# Tuning a minibinder against a Leptospira anti-anti-sigma factor

The starting design is a 75-residue minibinder that lays its first helix across an anti-anti-sigma factor from an unclassified Leptospira. All structures and changes in binding described here are computed, not measured.

Target: MGMDELQIGYEKIESVMIFKFQGNINSFTSQRFLDALRKPLRQGAIILDLEDVNLITSQGIVALKELAELSFMNKSRVLLLNLSSSVKQVFEMAGIKNLFLVPENEEIAMKIASRPYR

Starting design: NEDDDDLDEEIYLNDEIVKYSVLADRALFRLNEYFANGGGGFSPESAEELIRKYQYAERKIPELIEELREVRRRR

Backbone model:
């Protein structure tokens, strides 16, 4: 898969949208990443399955920070699932670990997504 | 139901951690813009207020994380 590729799929389960991303989040793909999530995030909490995300670059980190800002502005949760160990390390080194909820599994993520935002 | 109350408290604490993390990131971003533009020029207290907001959020986050850990231990 090339550096400028990001495959984006989604499904809706019990009124919650779950997005699956495959590939990289970088300067070539970050706008597509954000564009896919902006409208869903206005409608409610979203779950992002990052199992097949291989690389997040500095421009990918900028996009994630913008996503967290949108989450705060819309009072809508962004829940992340299945971060690889390398992506977790990028989150730690970039200092963005606490910008997102990272539930243990999809079941817990669905429970959190269904609860009202305080 | 105590189990539901603990879950709701865990979710609240997670929401608060995200909130202060976003506020800290926002304050830092604005500070970087301020200094990149030669100090802003209009109000030194604007940078000072951003520093205070950043520091407050950075102090809150570890307190909330510890509180979250205690809630999770009861679960």
């Amino acid at each position: 898969m090339g550096m400028d590729e990001l495959q984006i799929g989604y499904e809706k389960i019990e009124s919650v949208m779950i997005f699956k991303f495959q590939g990289n989040i970088n300067s070539f793909t970050s706008q597509r990443f954000l564009d896919a999530l902006r409208k869903p995030l206005r409608q409610g909490a979203i779950i992002l399955d990052l199992e097949d995300v291989n690389l997040i670059t500095s421009q990918g980190i900028v996009a994630l920070k913008e996503l967290a800002e949108l989450s705060f502005m819309n009072k809508s949760r962004v829940l992340l699932l299945n971060l690889s160990s390398s992506v977790k390390q990028v989150f730690e080194m970039a200092g963005i670990k606490n910008l997102f909820l990272v539930p243990e599994n999809e079941e817990i993520a669905m429970k959190i997504a269904s609860r009202p935002y305080r | 139901n105590e189990d539901d109350d603990d879950l709701d408290e865990e979710i609240y604490l997670n929401d608060e951690i995200v909130k202060y993390s976003v506020l800290a990131d926002r304050a830092l971003f604005r500070l970087n813009e301020y200094f990149a533009n030669g100090g802003g020029g209009f109000s030194p207290e604007s940078a000072e207020e951003l520093i205070r907001k950043y520091q407050y959020a950075e102090r809150k986050i570890p307190e909330l994380i510890e509180e979250l850990r205690e809630v999770r231990r009861r679960r």

Early in that helix, binder D8 and D15 form salt bridges with target R115 and R77, while binder I11 rests against target I112 and R115. In the middle, binder V18 covers a hydrophobic stretch of the target, L99 to L101, and binder V22 meets target A68, E69 and F72. Farther along, binder D25 and R26 pair with target K65 and E69.

Each candidate is compared with the parent sequence, the best design up to that point.

## 1. D4W and K19D

D4W with K19D seems inconsequential for predicted binding. Binder W4 leans on target R115, which the aspartate only grazed. Binder D19 keeps the lysine's contact with target F72 and adds a hydrogen bond to target Y117. The extra contacts bring no clear benefit, so the parent sequence stays.

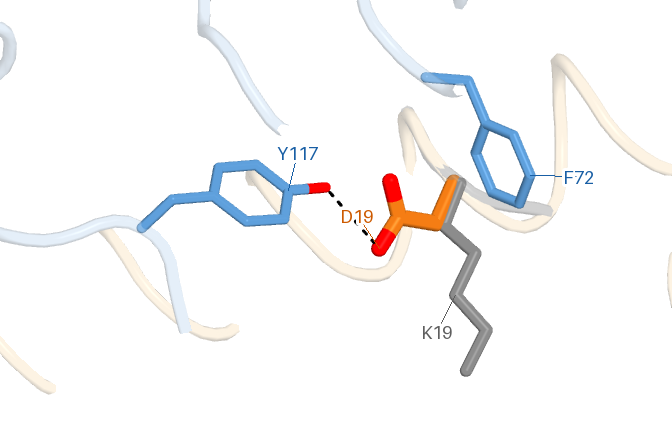
K19D beside target F72 and Y117, with the old side chain in gray, the new one in orange and target residues in blue. Throughout, dashed lines are the polar contacts of just the one model drawn; the text follows the consensus of the predictions, so the two can differ.

## 2. D8Y and D15W

The D8Y, D15W variant is predicted to bind far worse. Two acids that paired with target R115 and R77 become bulky, neutral aromatics, and the binder can no longer be placed reliably. Lost charge pairing is a plausible cause, though the two changes cannot be separated.

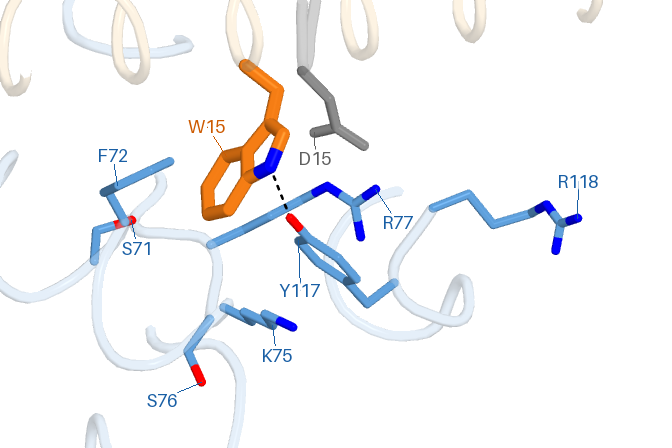
D15W among target residues including F72, R77, Y117 and R118.

## 3. R26W and F29S

The predicted binding outlook for R26W with F29S is positive. Binder R26 had a salt bridge to target E69 and touched target F72; the tryptophan simply lies against E69. Binder position 29 has no lasting target contact before or after. Elsewhere, binder K19 reaches target Y117 and binder V22 reaches target L99, while some contacts earlier in the helix disappear. The source of the gain is unclear, but both changes enter the parent sequence.

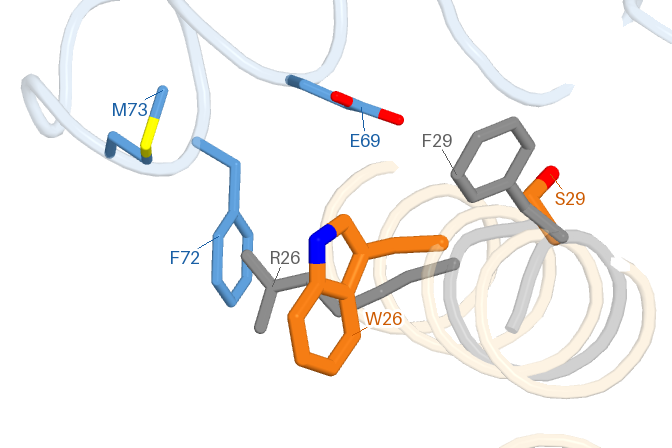
R26W and F29S, shown with target E69, F72 and M73.

## 4. D8N and D15Y

When D8N and D15Y are introduced, predicted binding declines sharply. Binder N8 holds target R115 by a hydrogen bond in place of a salt bridge. Binder Y15 gives up the bridge to target R77 and lies against target F72, Y117 and R118. The binder shifts, and its V18 leaves target F100 and L101. Neutral contacts appear to be a poor substitute for this pair of charges.

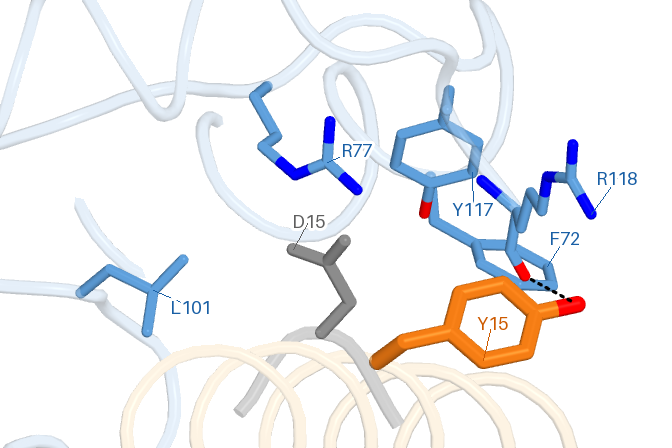
D15Y with target F72, R77, L101, Y117 and R118.

## 5. I17L and S21A

The thing to know about I17L with S21A is that it weakens the modelled interaction. Binder L17 still touches target N98, but binder A21 loses the serine's contact there and only brushes target L99. The binder moves, again pulling its V18 off target F100 and L101. The serine's small polar side chain may help seat the helix.

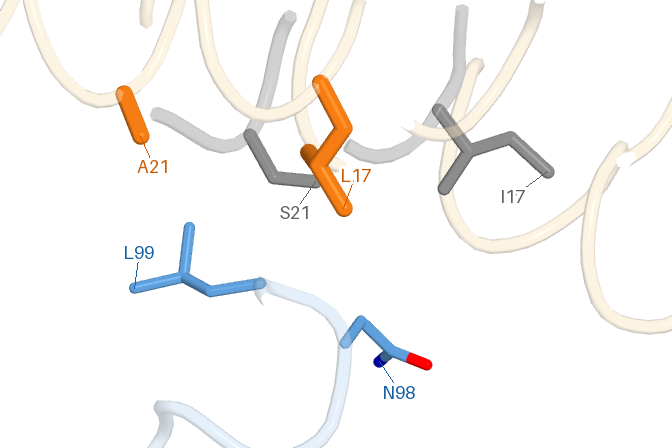
I17L and S21A next to target N98 and L99.

## 6. L7F and D25N

Under L7F and D25N, the interface is expected to become stronger. Binder L7 hardly reached target K111, whereas the phenylalanine rests on both K111 and R115, whose long side chains offer a ring some surface. Binder N25 forfeits the salt bridge to target K65 but also removes a negative charge near target E69. Better packing, less repulsion or both could be responsible, and both changes are carried forward.

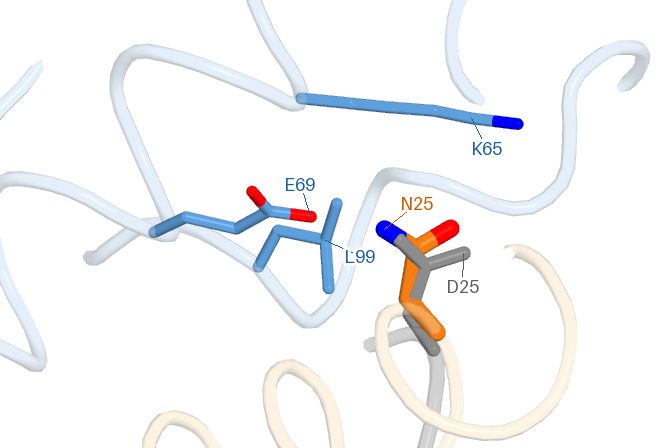
D25N near target K65, E69 and L99.

## 7. F7R and V18W

Placed in the parent sequence, F7R and V18W seem unfavorable to predicted binding. Binder R7 loses the ring's contacts with target K111 and R115, which share its positive charge. Binder W18 keeps the valine's partners, adds target R77 and Y117, and hydrogen bonds to the backbone of target L99. Yet the binder shifts and its D8 loses the bridge to target R115, suggesting that tryptophan fits only at a cost elsewhere.

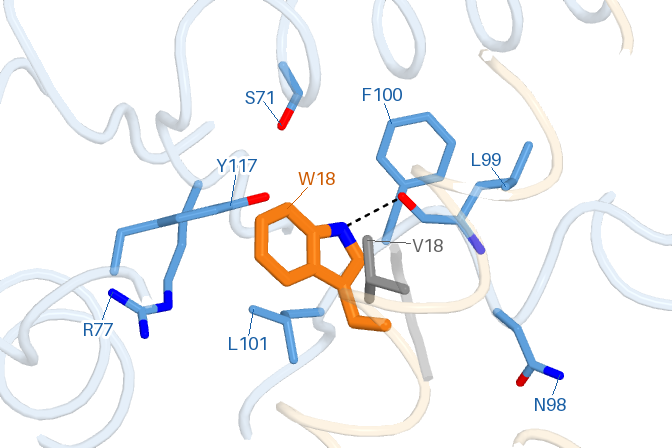
V18W amid target residues including R77, L99, F100, L101 and Y117.

## 8. F7W and S21G

For the F7W, S21G variant, computed binding is far worse. Binder W7 stays on target K111 and trades target R115 for I108 and I112. Binder G21 barely reaches target N98, and binder K19 loses target Y117 and R118. Glycine tends to destabilize helices, which may contribute, although the tryptophan could share the blame.

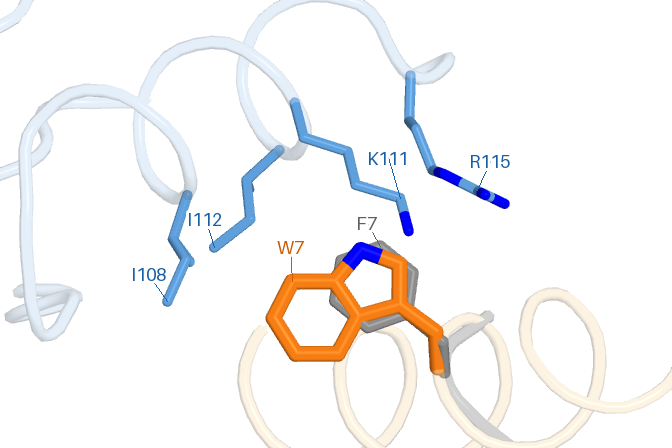
F7W with target I108, K111, I112 and R115.

## 9. V22I and I65Q

For V22I with I65Q, the predicted binding outlook is positive. Binder I22 meets the same target residues as the valine: A68, E69, F72 and L99. Its extra carbon may fill that largely hydrophobic site more snugly. Binder position 65, on the second helix, only skims target N98 in either form. Neither change is tested alone, and both join the parent sequence.

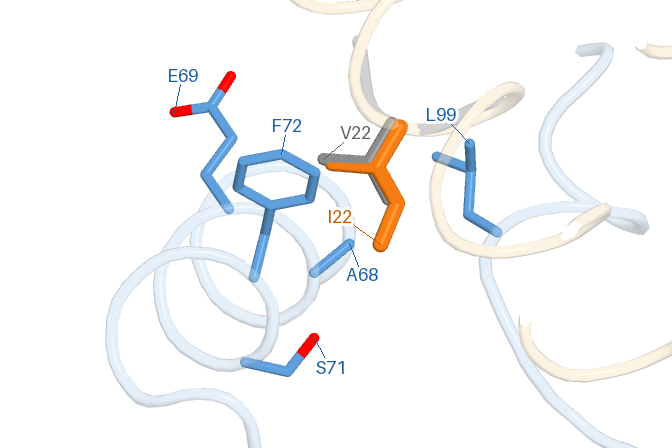
V22I surrounded by target A68, E69, S71, F72 and L99.

## 10. D4E and K19H

When D4E and K19H are introduced, predicted binding holds steady. Binder position 4 has no lasting contact with either acid. Binder H19 keeps target F72 but loses target Y117 and the hydrogen bond to the backbone of target R118, while binder F7 regains target R115. The lysine's extra contacts look dispensable here, and the parent sequence is unchanged.

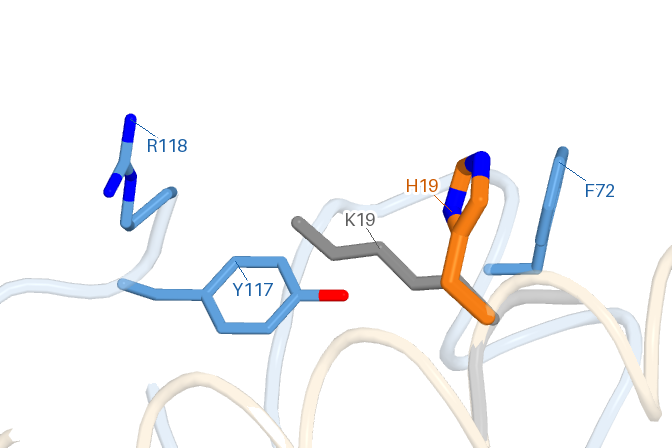
K19H beside target F72, Y117 and R118.

## 11. D15E and Q65E

The key point about D15E with Q65E is that it weakens the predicted interaction. Binder E15 preserves the salt bridge to target R77, but now lies against R77 and target L101 instead of target Y117. Binder position 65 still only grazes target N98. Side-chain length may therefore matter at binder position 15, though the new charge at 65 could also play a part.

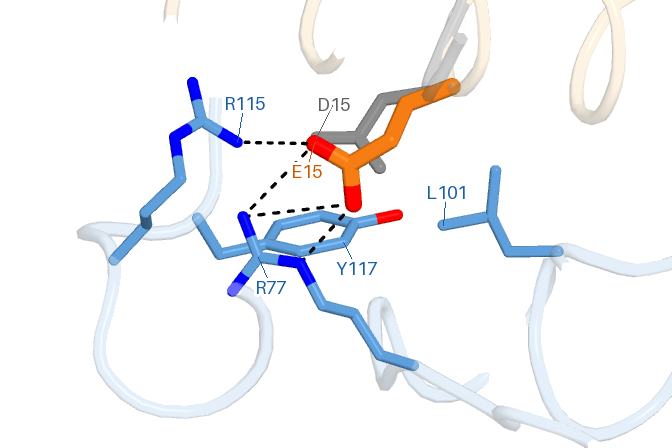
D15E with target R77, L101, R115 and Y117.

## 12. I22L and N25Q

Under I22L and N25Q, the interface is expected to become much weaker. Binder L22 loses target E69, and binder Q25 loses target K65. Binder D15 and K19 also let go of target Y117. Both substitutions preserve the chemistry while altering branching or length, so this region appears sensitive to shape.

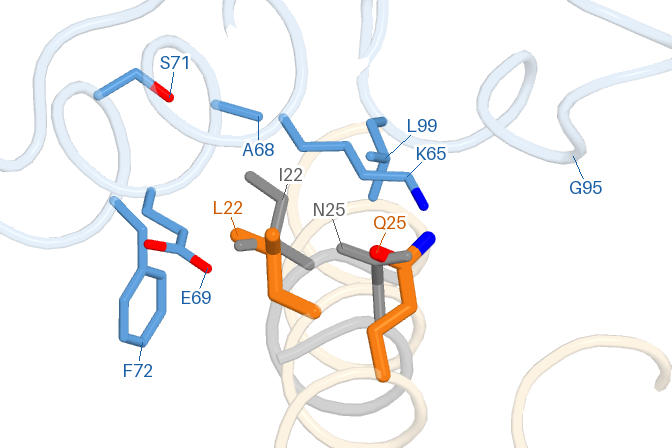
I22L and N25Q among target residues including K65, A68, E69, F72 and L99.

## 13. D4L and F7I

It seems that D4L and F7I make little difference to predicted binding. Binder position 4 still finds no steady partner, and binder I7 rests on target K111 as the phenylalanine did. An aromatic ring may not be essential there. The parent sequence stays as it is.

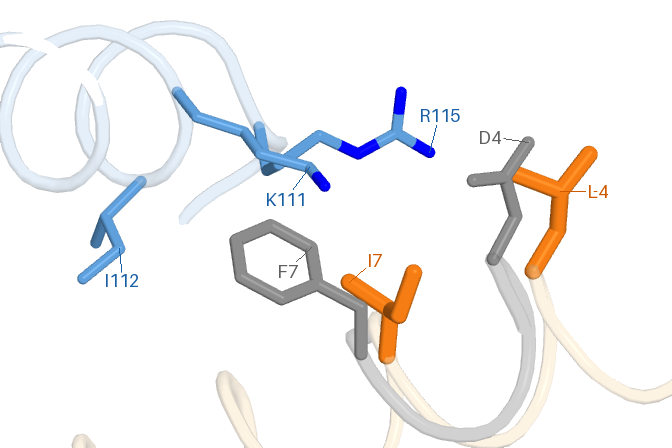
F7I and D4L, shown with target K111, I112 and R115.

## 14. W26R and P62A

The W26R, P62A variant is predicted to bind about as well as the parent sequence, which is retained. Binder R26 recovers its salt bridge to target E69 and its contact with target F72, though binder I22 loses target L99. Binder position 62 makes no lasting contact either way. This cautions against crediting tryptophan alone for the gain in candidate 3.

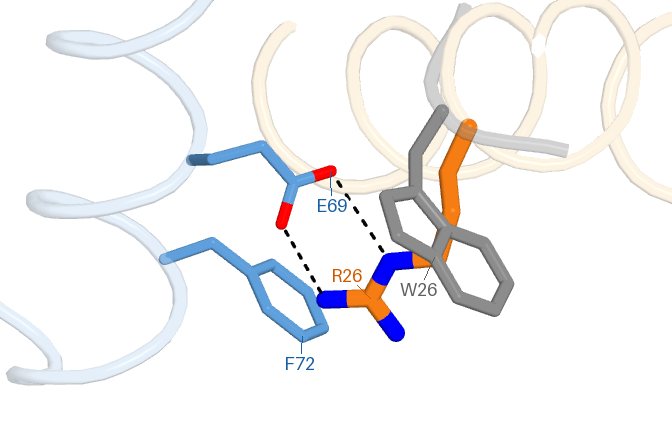
W26R next to target E69 and F72.

## 15. I11S and V18F

The computed binding outlook for I11S with V18F is strongly negative. Binder I11 sat on target I112 and R115, and binder V18 on target L99 to L101; now no dependable binding arrangement emerges. Serine removes hydrophobic surface and phenylalanine may crowd its site, but neither explanation can be checked against new contacts.

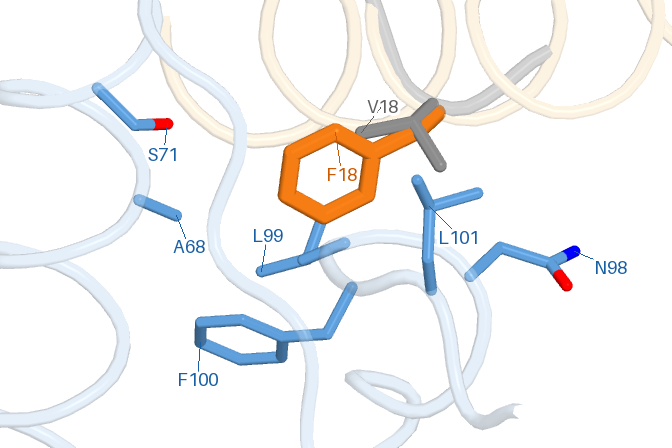
V18F laid onto the parent sequence's pose, near target residues including L99, F100 and L101.

## 16. I11F and D15G

When I11F and D15G are introduced, predicted binding falls steeply. Binder F11 retains target I112 and R115 and also reaches target R77. Binder G15, however, loses both the bridge to R77 and the contact with target Y117. The missing acid and a more flexible helix are likely contributors.

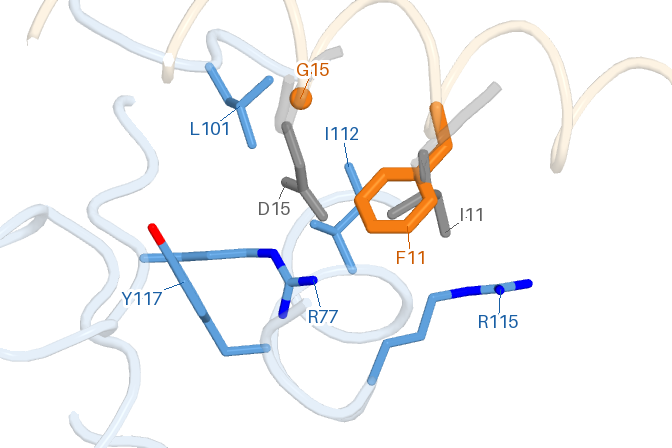
I11F and D15G with target R77, L101, I112, R115 and Y117.

## The final design and what the target wants

The best design is candidate 9, which carries L7F, V22I, D25N, R26W, F29S and I65Q. It is predicted to bind far better than the start, with a confidently modelled interface.

Final design: NEDDDDFDEEIYLNDEIVKYSILANWALSRLNEYFANGGGGFSPESAEELIRKYQYAERKIPELQEELREVRRRR

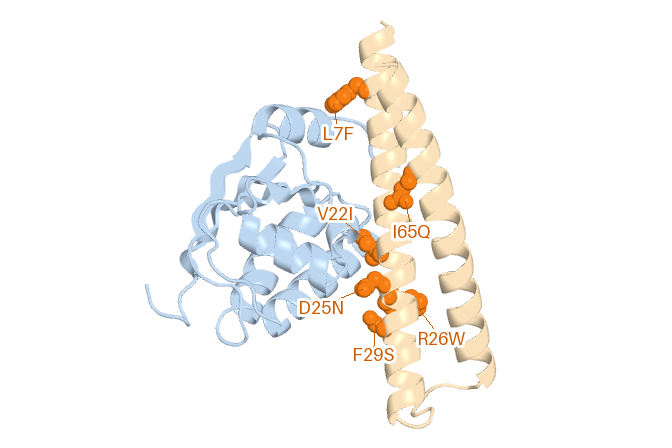
The final complex, with the target in pale blue, the binder in pale orange and side chains that differ from the start as orange spheres.

The predictions favor a helix that combines charge pairing with compact hydrophobic side chains, although paired changes make each position's role an inference. Aspartates at binder positions 8 and 15 suit target R115 and R77. Binder I11 covers target I112, binder V18 fits target L99 to L101, and binder I22 sits among target A68, E69, F72 and L99. Small polar residues suit binder positions 21 and 25, with serine beside target N98 and asparagine beside target K65.

There is more latitude elsewhere on the binder: phenylalanine or isoleucine at 7, tryptophan or arginine at 26, and varied side chains at 4 and 19. The predictions disfavor variants that replace binder D15, put a large aromatic at 18, trim S21 to alanine or glycine, or reshape 22 and 25 to leucine and glutamine.